# Fitting a minibinder to very short patch repair endonuclease

Very short patch repair endonuclease, here from Pseudomonadota, is a bacterial enzyme that nicks DNA at T:G mismatches. The site on this target consisted mainly of one helix and a neighbouring loop.

Target sequence: MTDVHSKPVRRKNMKAVRAKNTKPELLVRKLLHGAGYRYRLHVKNLPGTPDIVLPKYKVVIFVHGCFWHMHDCALFRLPATRTDWWRQKLTENRLRSEAAEDFLRELGWRVVIVWECSLKGQAKLEPGDVLDKFTSWLSGSTSFLEIPESKFSSLI

Starting binder, 74 residues: QESEREILKEILRQLRAIAVAIQQLLDESAASGDSSLSKKERKALRKILRALAKVIKEIIDILYGGDDDDDYDQ

The two are predicted to dock like this:
């Protein structure tokens, strides 16, 4: 059932930790490094503080957690308790991220979203496929990429 | 309340438009041999653009709830 015990030690140790260097983020960095891309990490003077920046290509990469960004995939399910609170919290987080991403594109950056579900879970892609999607897109001219591809981006 | 949020959204839109205009000026200066902007002036404009991006971030955080932990750098 539910854990009815709350311990002072757990409360003391629940200091929030920034979502940097997540396991999915480290995997993406490994893919880029192995392919010979040069990148910088967590450049704080850019909107949204992108996880990975490739200055040579004017590209930023966000490695998004599917829960925190309400991604339409198997890794996101709205919590059954405090549902309205979570809906608002996650919606505001998604809007905040989208505003930063839109601003980056207005400034001439090309923006890549790598969703957590592309890197783990039932629908994960092979790492080589993730890299191939990125590399193929990089040679094109569009300013936005999602991995996995959004169903809306595939419509005409 | 809701009108205040709409005012903040409008402020955000205007600040973003200013930032884009500065970026466009820098881009045109880099592409043109006839640019009137000096190297020092371009550097100053880049500093202004970075500062403006930080102001824009703060307004986005007001509108959409900033992460309480974004001052931790781990």
């Amino acid at each position: 059932m539910t854990d009815v015990h709350s311990k002072p030690v757990r409360r003391k140790n629940m200091k929030a930790v920034r979502a940097k260097n997540t396991k999915p983020e480290l995997l993406v960095r490994k893919l880029l490094h192995g392919a010979g891309y040069r990148y910088r990490l967590h450049v704080k003077n850019l909107p949204g503080t992108p996880d990975i920046v490739l200055p040579k290509y004017k590209v930023v990469i966000f490695v998004h957690g599917c829960f925190w960004h309400m991604h339409d995939c198997a890794l996101f399910r709205l919590p059954a308790t405090r549902t309205d609170w979570w809906r608002q919290k996650l919606t505001e987080n998604r809007l905040r991220s989208e505003a930063a991403e839109d601003f980056l594109r207005e400034l001439g950056w090309r923006v890549v979203i790598v969703w957590e579900c592309s890197l783990k879970g039932q629908a994960k892609l092979e790492p080589g496929d993730v890299l191939d999607k990125f590399t193929s897109w990089l040679s094109g001219s569009t300013s936005f990429l999602e991995i996995p591809e959004s169903k809306f981006s595939s419509l005409i | 309340q809701e009108s205040e949020r709409e005012i903040l959204k409008e402020i955000l839109r205007q600040l973003r438009a200013i930032a884009v205009a500065i970026q466009q000026l820098l881009d045109e200066s880099a592409a043109s041999g006839d640019s009137s902007l000096s190297k020092k002036e371009r550097k100053a404009l880049r500093k202004i653009l970075r500062a403006l991006a930080k102001v824009i971030k703060e307004i986005i955080d007001i509108l959409y709830g900033g992460d309480d932990d974004d001052d931790y750098d781990q």

The binder's first helix lay against target F103, E106 and L107. Its second ran from target loop residue N45 past F103 to A99, R96 and L95, and led into an acidic tail. All structures and binding effects here were computed rather than measured, and may be mistaken.

Each mutant was compared with the reference, the best design up to that point. Replacements always belong to the binder, and the residues they touched to the target.

## The surface around target F103

The first mutant was R16Y+E58K+I60Y+Q74N. Binder R16 had rested on target F103 and formed a salt bridge with E106, while I60 lay against R96 and A99. E58 had no steady partner, and Q74 only grazed K20 and N21. Scoring the mutant suggested poorer predicted binding. It could not be placed reliably on the target, so the removal of arginine's charge and crowding at position 60 were only possible causes.

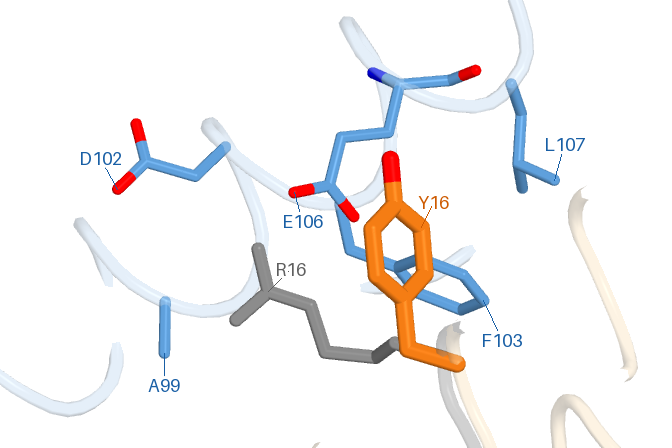
R16Y laid onto the earlier pose near target F103, E106 and L107, with the old side chain gray, the new one orange and target residues blue. Each close-up shows one of several predicted models, with close polar atoms joined by dashes; some don't hold up in repeat predictions, and the text doesn't count them.

A53I replaced a second-helix alanine that had only brushed target N45, P47 and F103. The modelled interaction gained greatly in strength, and this mutant became the reference. I53 packed against P47 and F103, and as the binder shifted, its K57 met P47 and its Y64 gained a backbone hydrogen bond to R96. The larger nonpolar side chain probably filled a space between the target's loop and helix that a methyl group could not.

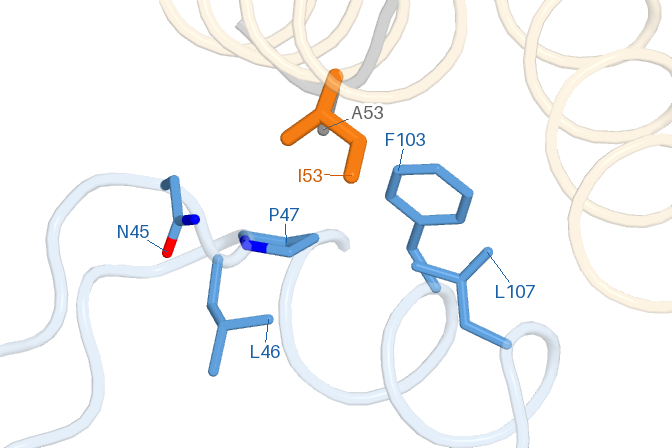
A53I beside target N45, L46, P47, F103 and L107.

In R16I+I53H+Y64F+D71E, the old residues had supplied the E106 salt bridge (R16), packing on P47 and F103 (I53) and contact with L95 and R96 (Y64); D71 had no regular partner. Owing to these replacements, the complex was predicted to weaken sharply. No dependable pose emerged. A polar histidine may have suited the nonpolar patch poorly, though its effect could not be separated from the rest.

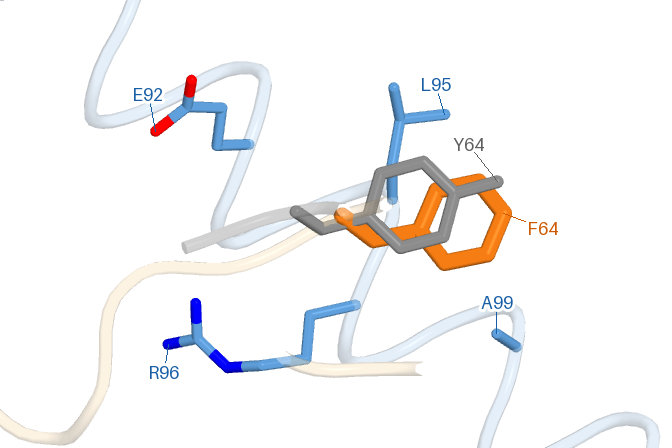
Y64F laid onto the earlier pose, near target E92, L95, R96 and A99.

## The acidic tail and the helical face

R50L+D68E+D70P altered a light contact between binder R50 and target N45, the unengaged D68, and a salt bridge from D70 to K89. Predicted binding was essentially unchanged, and the reference stayed. L50 settled against N45, while E68 and P70 skimmed V17 and K15. The tail's salt bridge seemed dispensable, as exposed charge pairs often are, unless the new packing made up for it.

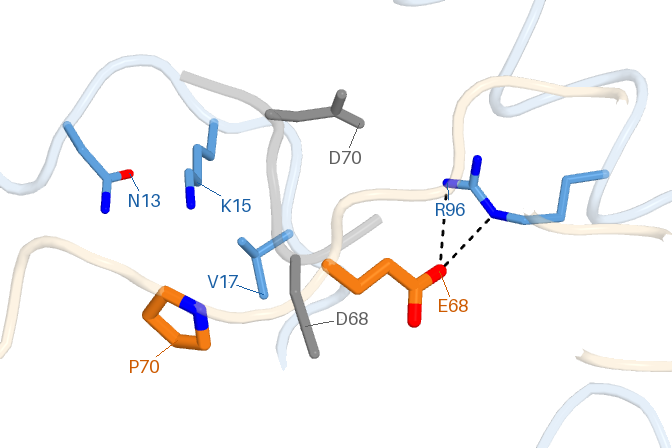
D70P and D68E near target N13, K15 and V17, with the old binder laid onto the new pose.

Next came R16I+I53F+D70E. R16 and I53 had shared target F103, with I53 also on P47, and R16 and D70 had paired with E106 and K89. The computed interaction lost strength against the reference. I16 still covered F103, and F53 added L107, but both salt bridges disappeared, as did binder K57's contact with P47. Extra nonpolar contact apparently did not repay those losses.

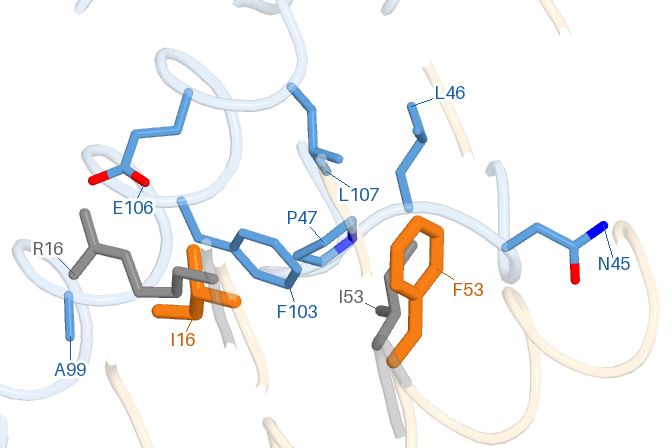
I53F and R16I around target P47, F103, E106 and L107.

Y64W+D67N+D68P+D71A exchanged the tyrosine on target L95 and R96 along with three tail aspartates, of which only D67 even grazed the target, at R96. With these replacements, the modelled complex held about as well as before, and the reference was retained. W64 spread across E92, L95, R96 and A99 but lacked the backbone hydrogen bond. Broader packing may have balanced that loss.

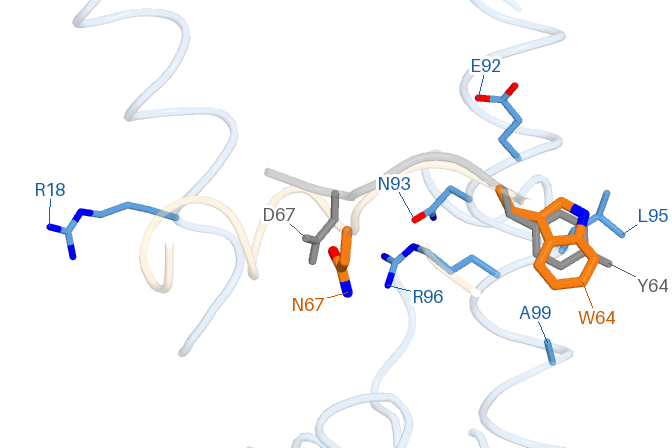
Y64W and D67N beside target E92, L95, R96 and A99.

R16I+Y64L+D70E changed the same tyrosine together with the binder's partners for target E106 and K89. Scoring pointed to much poorer predicted binding. I16 and L64 kept their packing partners, but both salt bridges and the hydrogen bond at position 64 were gone, and binder I60 left A99. These losses together probably outweighed a new salt bridge from binder D61 to R96.

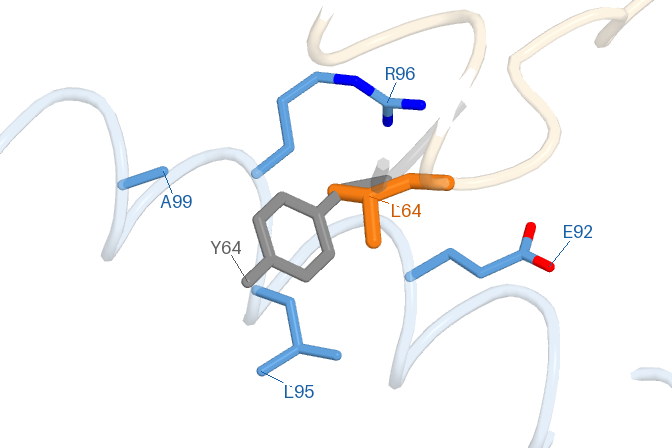
Y64L against target E92, L95, R96 and A99.

I53G+I60L+Y64A+D70E reached along the second helix, where I53 had touched target P47 and F103, I60 had touched R96 and A99, and Y64 had touched L95 and R96. D70 had paired with K89. The predicted interaction lost a great deal of strength, and the binder's placement became uncertain. Glycine and alanine removed most of two packing side chains, a plausible cause, and glycine may also have loosened the helix.

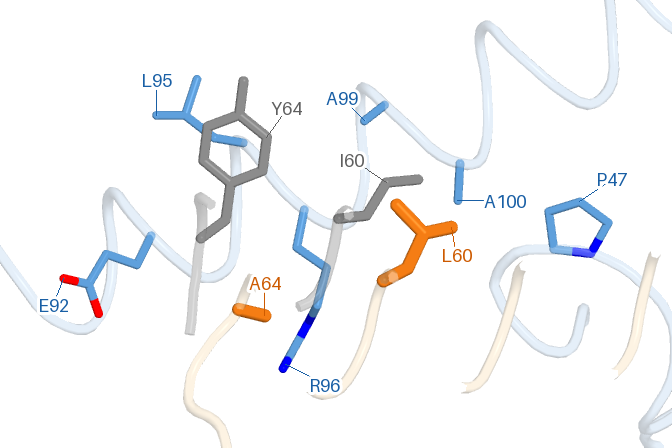
Y64A and I60L near target L95, R96, A99 and A100.

In I53R+G65D+D70Y+D73Q, the affected contacts were I53 on target P47 and F103, G65's backbone hydrogen bond to R96, and D70's bridge to K89; D73 had none. Owing to this combination, the computed complex weakened greatly. There was no trustworthy pose to inspect. Burying arginine in a nonpolar patch would be costly, and aspartate might have resisted a backbone shape that glycine allowed.

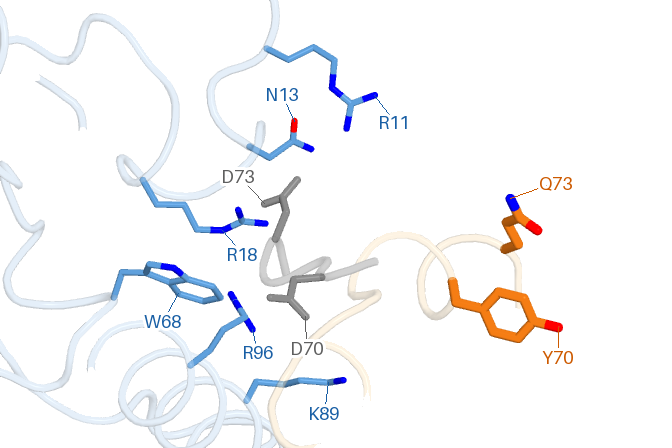
D70Y and D73Q laid onto the earlier pose, near target R11, R18, W68 and K89.

A19G+V20Y+Q23S+D68Y fell mostly on the first helix, where A19, V20 and Q23 had lain against target F103, E106 and L107, respectively. D68 had no lasting contact. Scoring suggested far poorer predicted binding. The model found no convincing arrangement, but shrinking two side chains while enlarging the one between them could have spoiled the fit of this face.

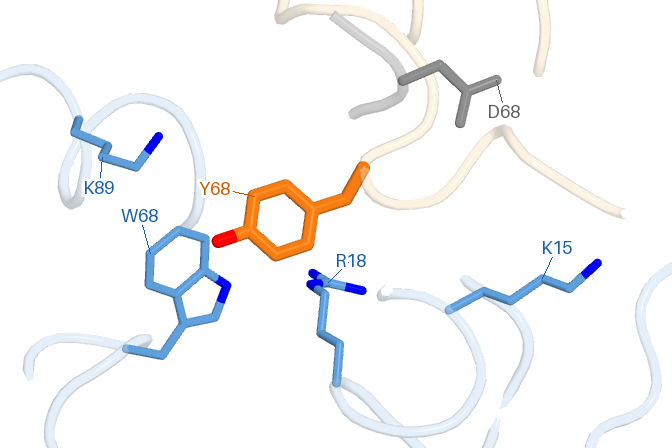
D68Y near target K15, R18, W68 and K89.

R50N+I56V+Y72L+D73N involved R50, loosely against target N45; I56, on F103; Y72, on A16 and W68; and the unengaged D73. The modelled interaction gained strength, and all four replacements entered the reference. In a shifted pose, N50 still brushed N45 and V56 still met F103, while L72 and N73 had no steady partners. The contacts did not explain the gain or single out a replacement.

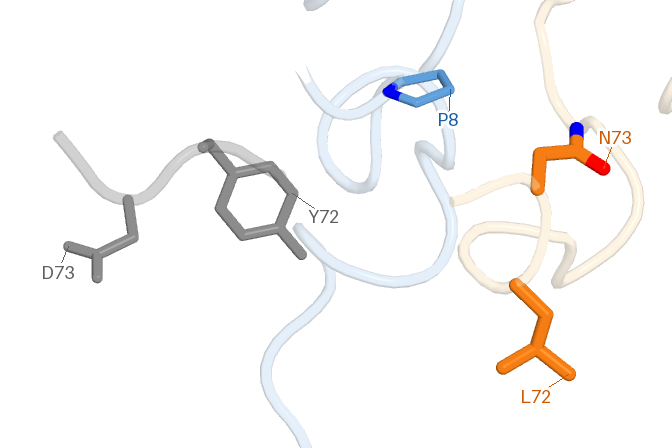
Y72L and D73N near target P8, with the old binder laid onto the new pose.

## Target A99 and the margins of the interface

V20E+L49A+I60M changed V20 on target E106, L49 at the edge of L107, and I60 on R96 and A99. Owing to these replacements, the complex was expected to weaken severely. E20 put a negative charge beside E106, A49 lost contact, and M60 lay across A99, A100 and F103. Binder K57 gained packing and a backbone hydrogen bond at target L46. Repulsion between the glutamates was a likely contributor, though it was not tested alone.

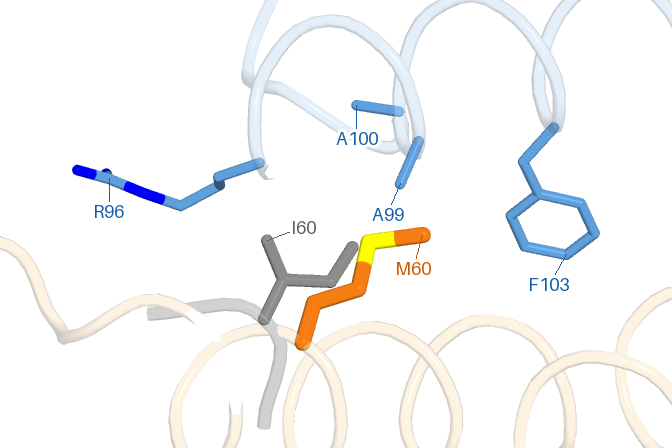
I60M among target R96, A99, A100 and F103.

Q74N shortened the binder's terminal side chain, which had grazed target K7. The computed interaction kept roughly the strength of the reference, and the replacement was not adopted. N74 now brushed another region, including target D51, F62 and H69, and binder L72 and N73 lay on W68. So much rearrangement with so little effect suggested a loosely held tail end.

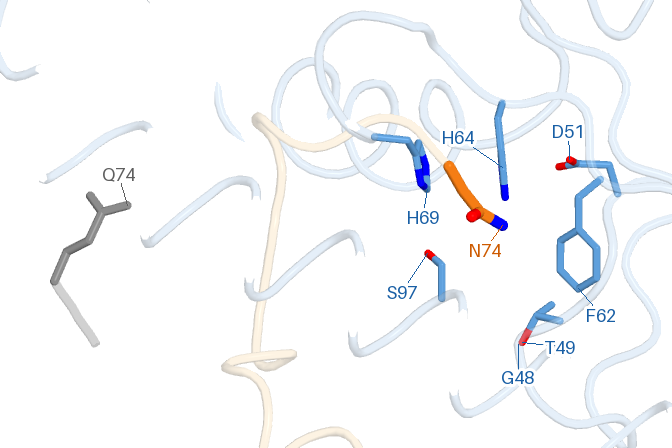
Q74N near target D51, F62, H64 and H69, with the old binder laid onto the new pose.

E10A removed a first-helix charge that had no consistent target partner. Scoring suggested about the same predicted binding, so E10 stayed. The pose moved, but alanine made no steady contact either, as would be expected for a position outside the interface.

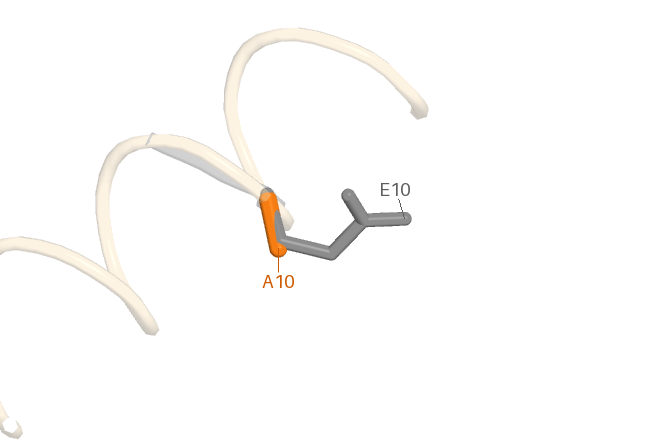
E10A, with the old binder laid onto the new pose and no target residue near enough to draw.

In L49V+I60K+D61K, the old I60 had packed against target R96 and A99, while L49 and D61 had lightly touched L107 and R96. The predicted interaction fell far below the reference. V49 still grazed L107, K60 only skimmed A100, and K61 had no partner. Binder V56 left F103 and Y64 left L95, although V20 reached F103 and K57 gained hydrogen bonds to L46 and T49. Two lysines near the positive R96, one displacing a nonpolar contact, probably pushed this part of the helix away.

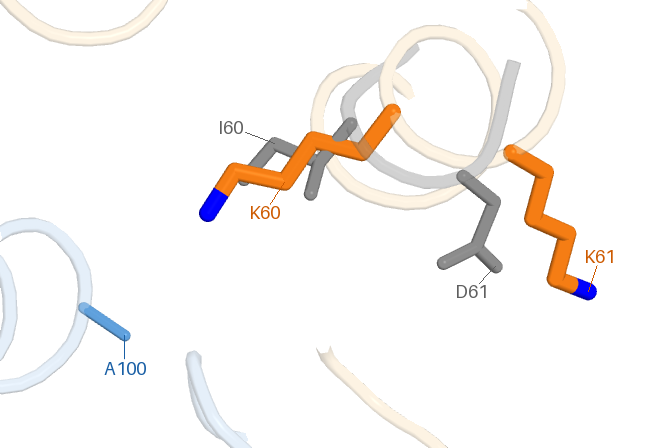
I60K and D61K near target A100, with the old binder laid onto the new pose.

I7A+I60L+D61G again changed I60, on target R96 and A99, and D61, at the fringe of R96, along with the noncontacting I7. Owing to these replacements, the modelled complex strengthened, and the mutant became the reference. L60 kept A99, while A7 and G61 made no steady contacts. Binder I53 gained L46, and K57 formed hydrogen bonds with T49 and the L46 backbone. Similar K57 bonds had appeared in poorer mutants, so the benefit may have come from reaching the loop without bringing like charges together.

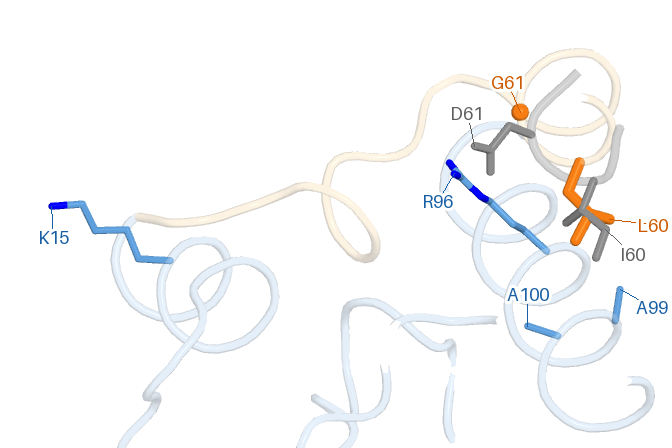
I60L and D61G beside target R96, A99 and A100.

## The target loop from K44 to T49

I53F on its own replaced the isoleucine lying among target L46, P47, F103 and L107. Scoring suggested little change in predicted binding, and isoleucine stayed. F53 kept the same partners. Binder K57 lost P47 and its bonds to the K44 and L46 backbones, while Y64 gained a backbone bond to R96. The patch seemed to accept either large nonpolar residue, hinting that the earlier R16I+I53F+D70E result owed more to its other replacements, although the reference then was different.

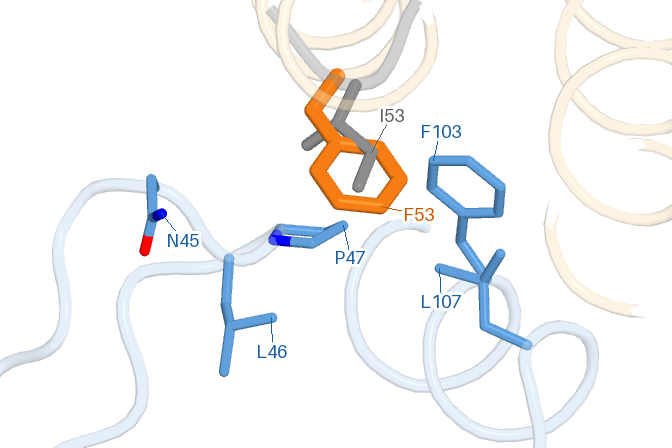
I53F among target L46, P47, F103 and L107.

Q23S+L49I+K57V+L60I changed Q23 on target L107, L49 at its edge, and L60 on A99. K57 had lain across P47 and hydrogen-bonded to T49 and the backbones of K44 and L46. The computed interaction lost strength against the reference. V57 kept only P47, S23 scarcely reached L107, I49 lost contact, and I60 covered R96 and A99. Elsewhere, binder I53 left L46, Y64 left E92, and a backbone bond to R96 passed from D67 to Y64. Losing lysine's hydrogen bonds plausibly contributed, but no mutant isolated that change.

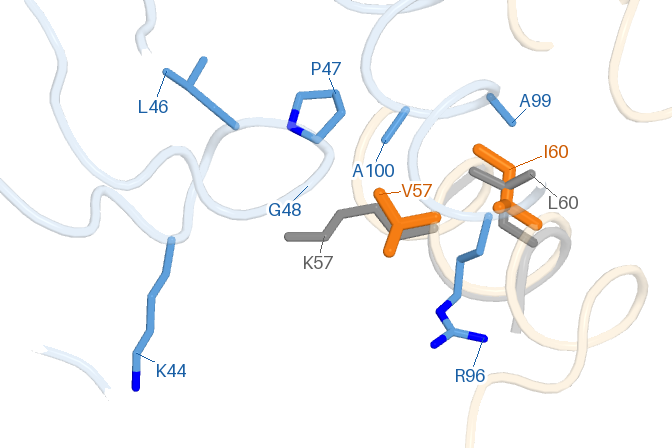
K57V and L60I near target K44, L46, P47, T49, R96 and A99.

## The interface as a whole

The best design carried I7A+R50N+A53I+I56V+I60L+D61G+Y72L+D73N. It was predicted to bind far better than the starting design, with a confidently modelled interface.

Final sequence: QESEREALKEILRQLRAIAVAIQQLLDESAASGDSSLSKKERKALRKILNALIKVVKEILGILYGGDDDDDLNQ

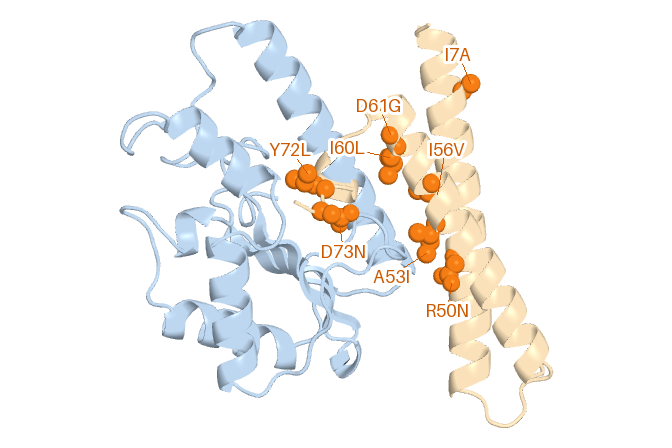
The final complex, with the target pale blue, the binder pale orange and side chains that differ from the start as orange spheres.

Above all, the predictions favored a large nonpolar side chain at binder position 53, between target P47 and F103. Isoleucine gave the only gain traced to a single replacement, and phenylalanine did about as well. Along the same helix, they favored valine or isoleucine at 56 on F103, leucine or isoleucine at 60 on A99, and tyrosine or tryptophan at 64 over L95 and R96.

Around that core, the favored design used binder K57 to hydrogen-bond to the target loop, and R16 to cover F103 while pairing with E106. Binder A19, V20 and Q23 completed the first helix's face, and G65 and D67 made backbone hydrogen bonds to target R96. Position 10 and much of the tail tolerated change.

The predictions disfavored mutants that removed R16 or K57, put glycine, histidine or arginine at 53, or shrank position 64. They also disfavored an acid at 20 beside target E106 and lysines at 60 and 61 near target R96. Each of these warnings came from combined replacements, so each was less certain than the preference for filling the space at position 53.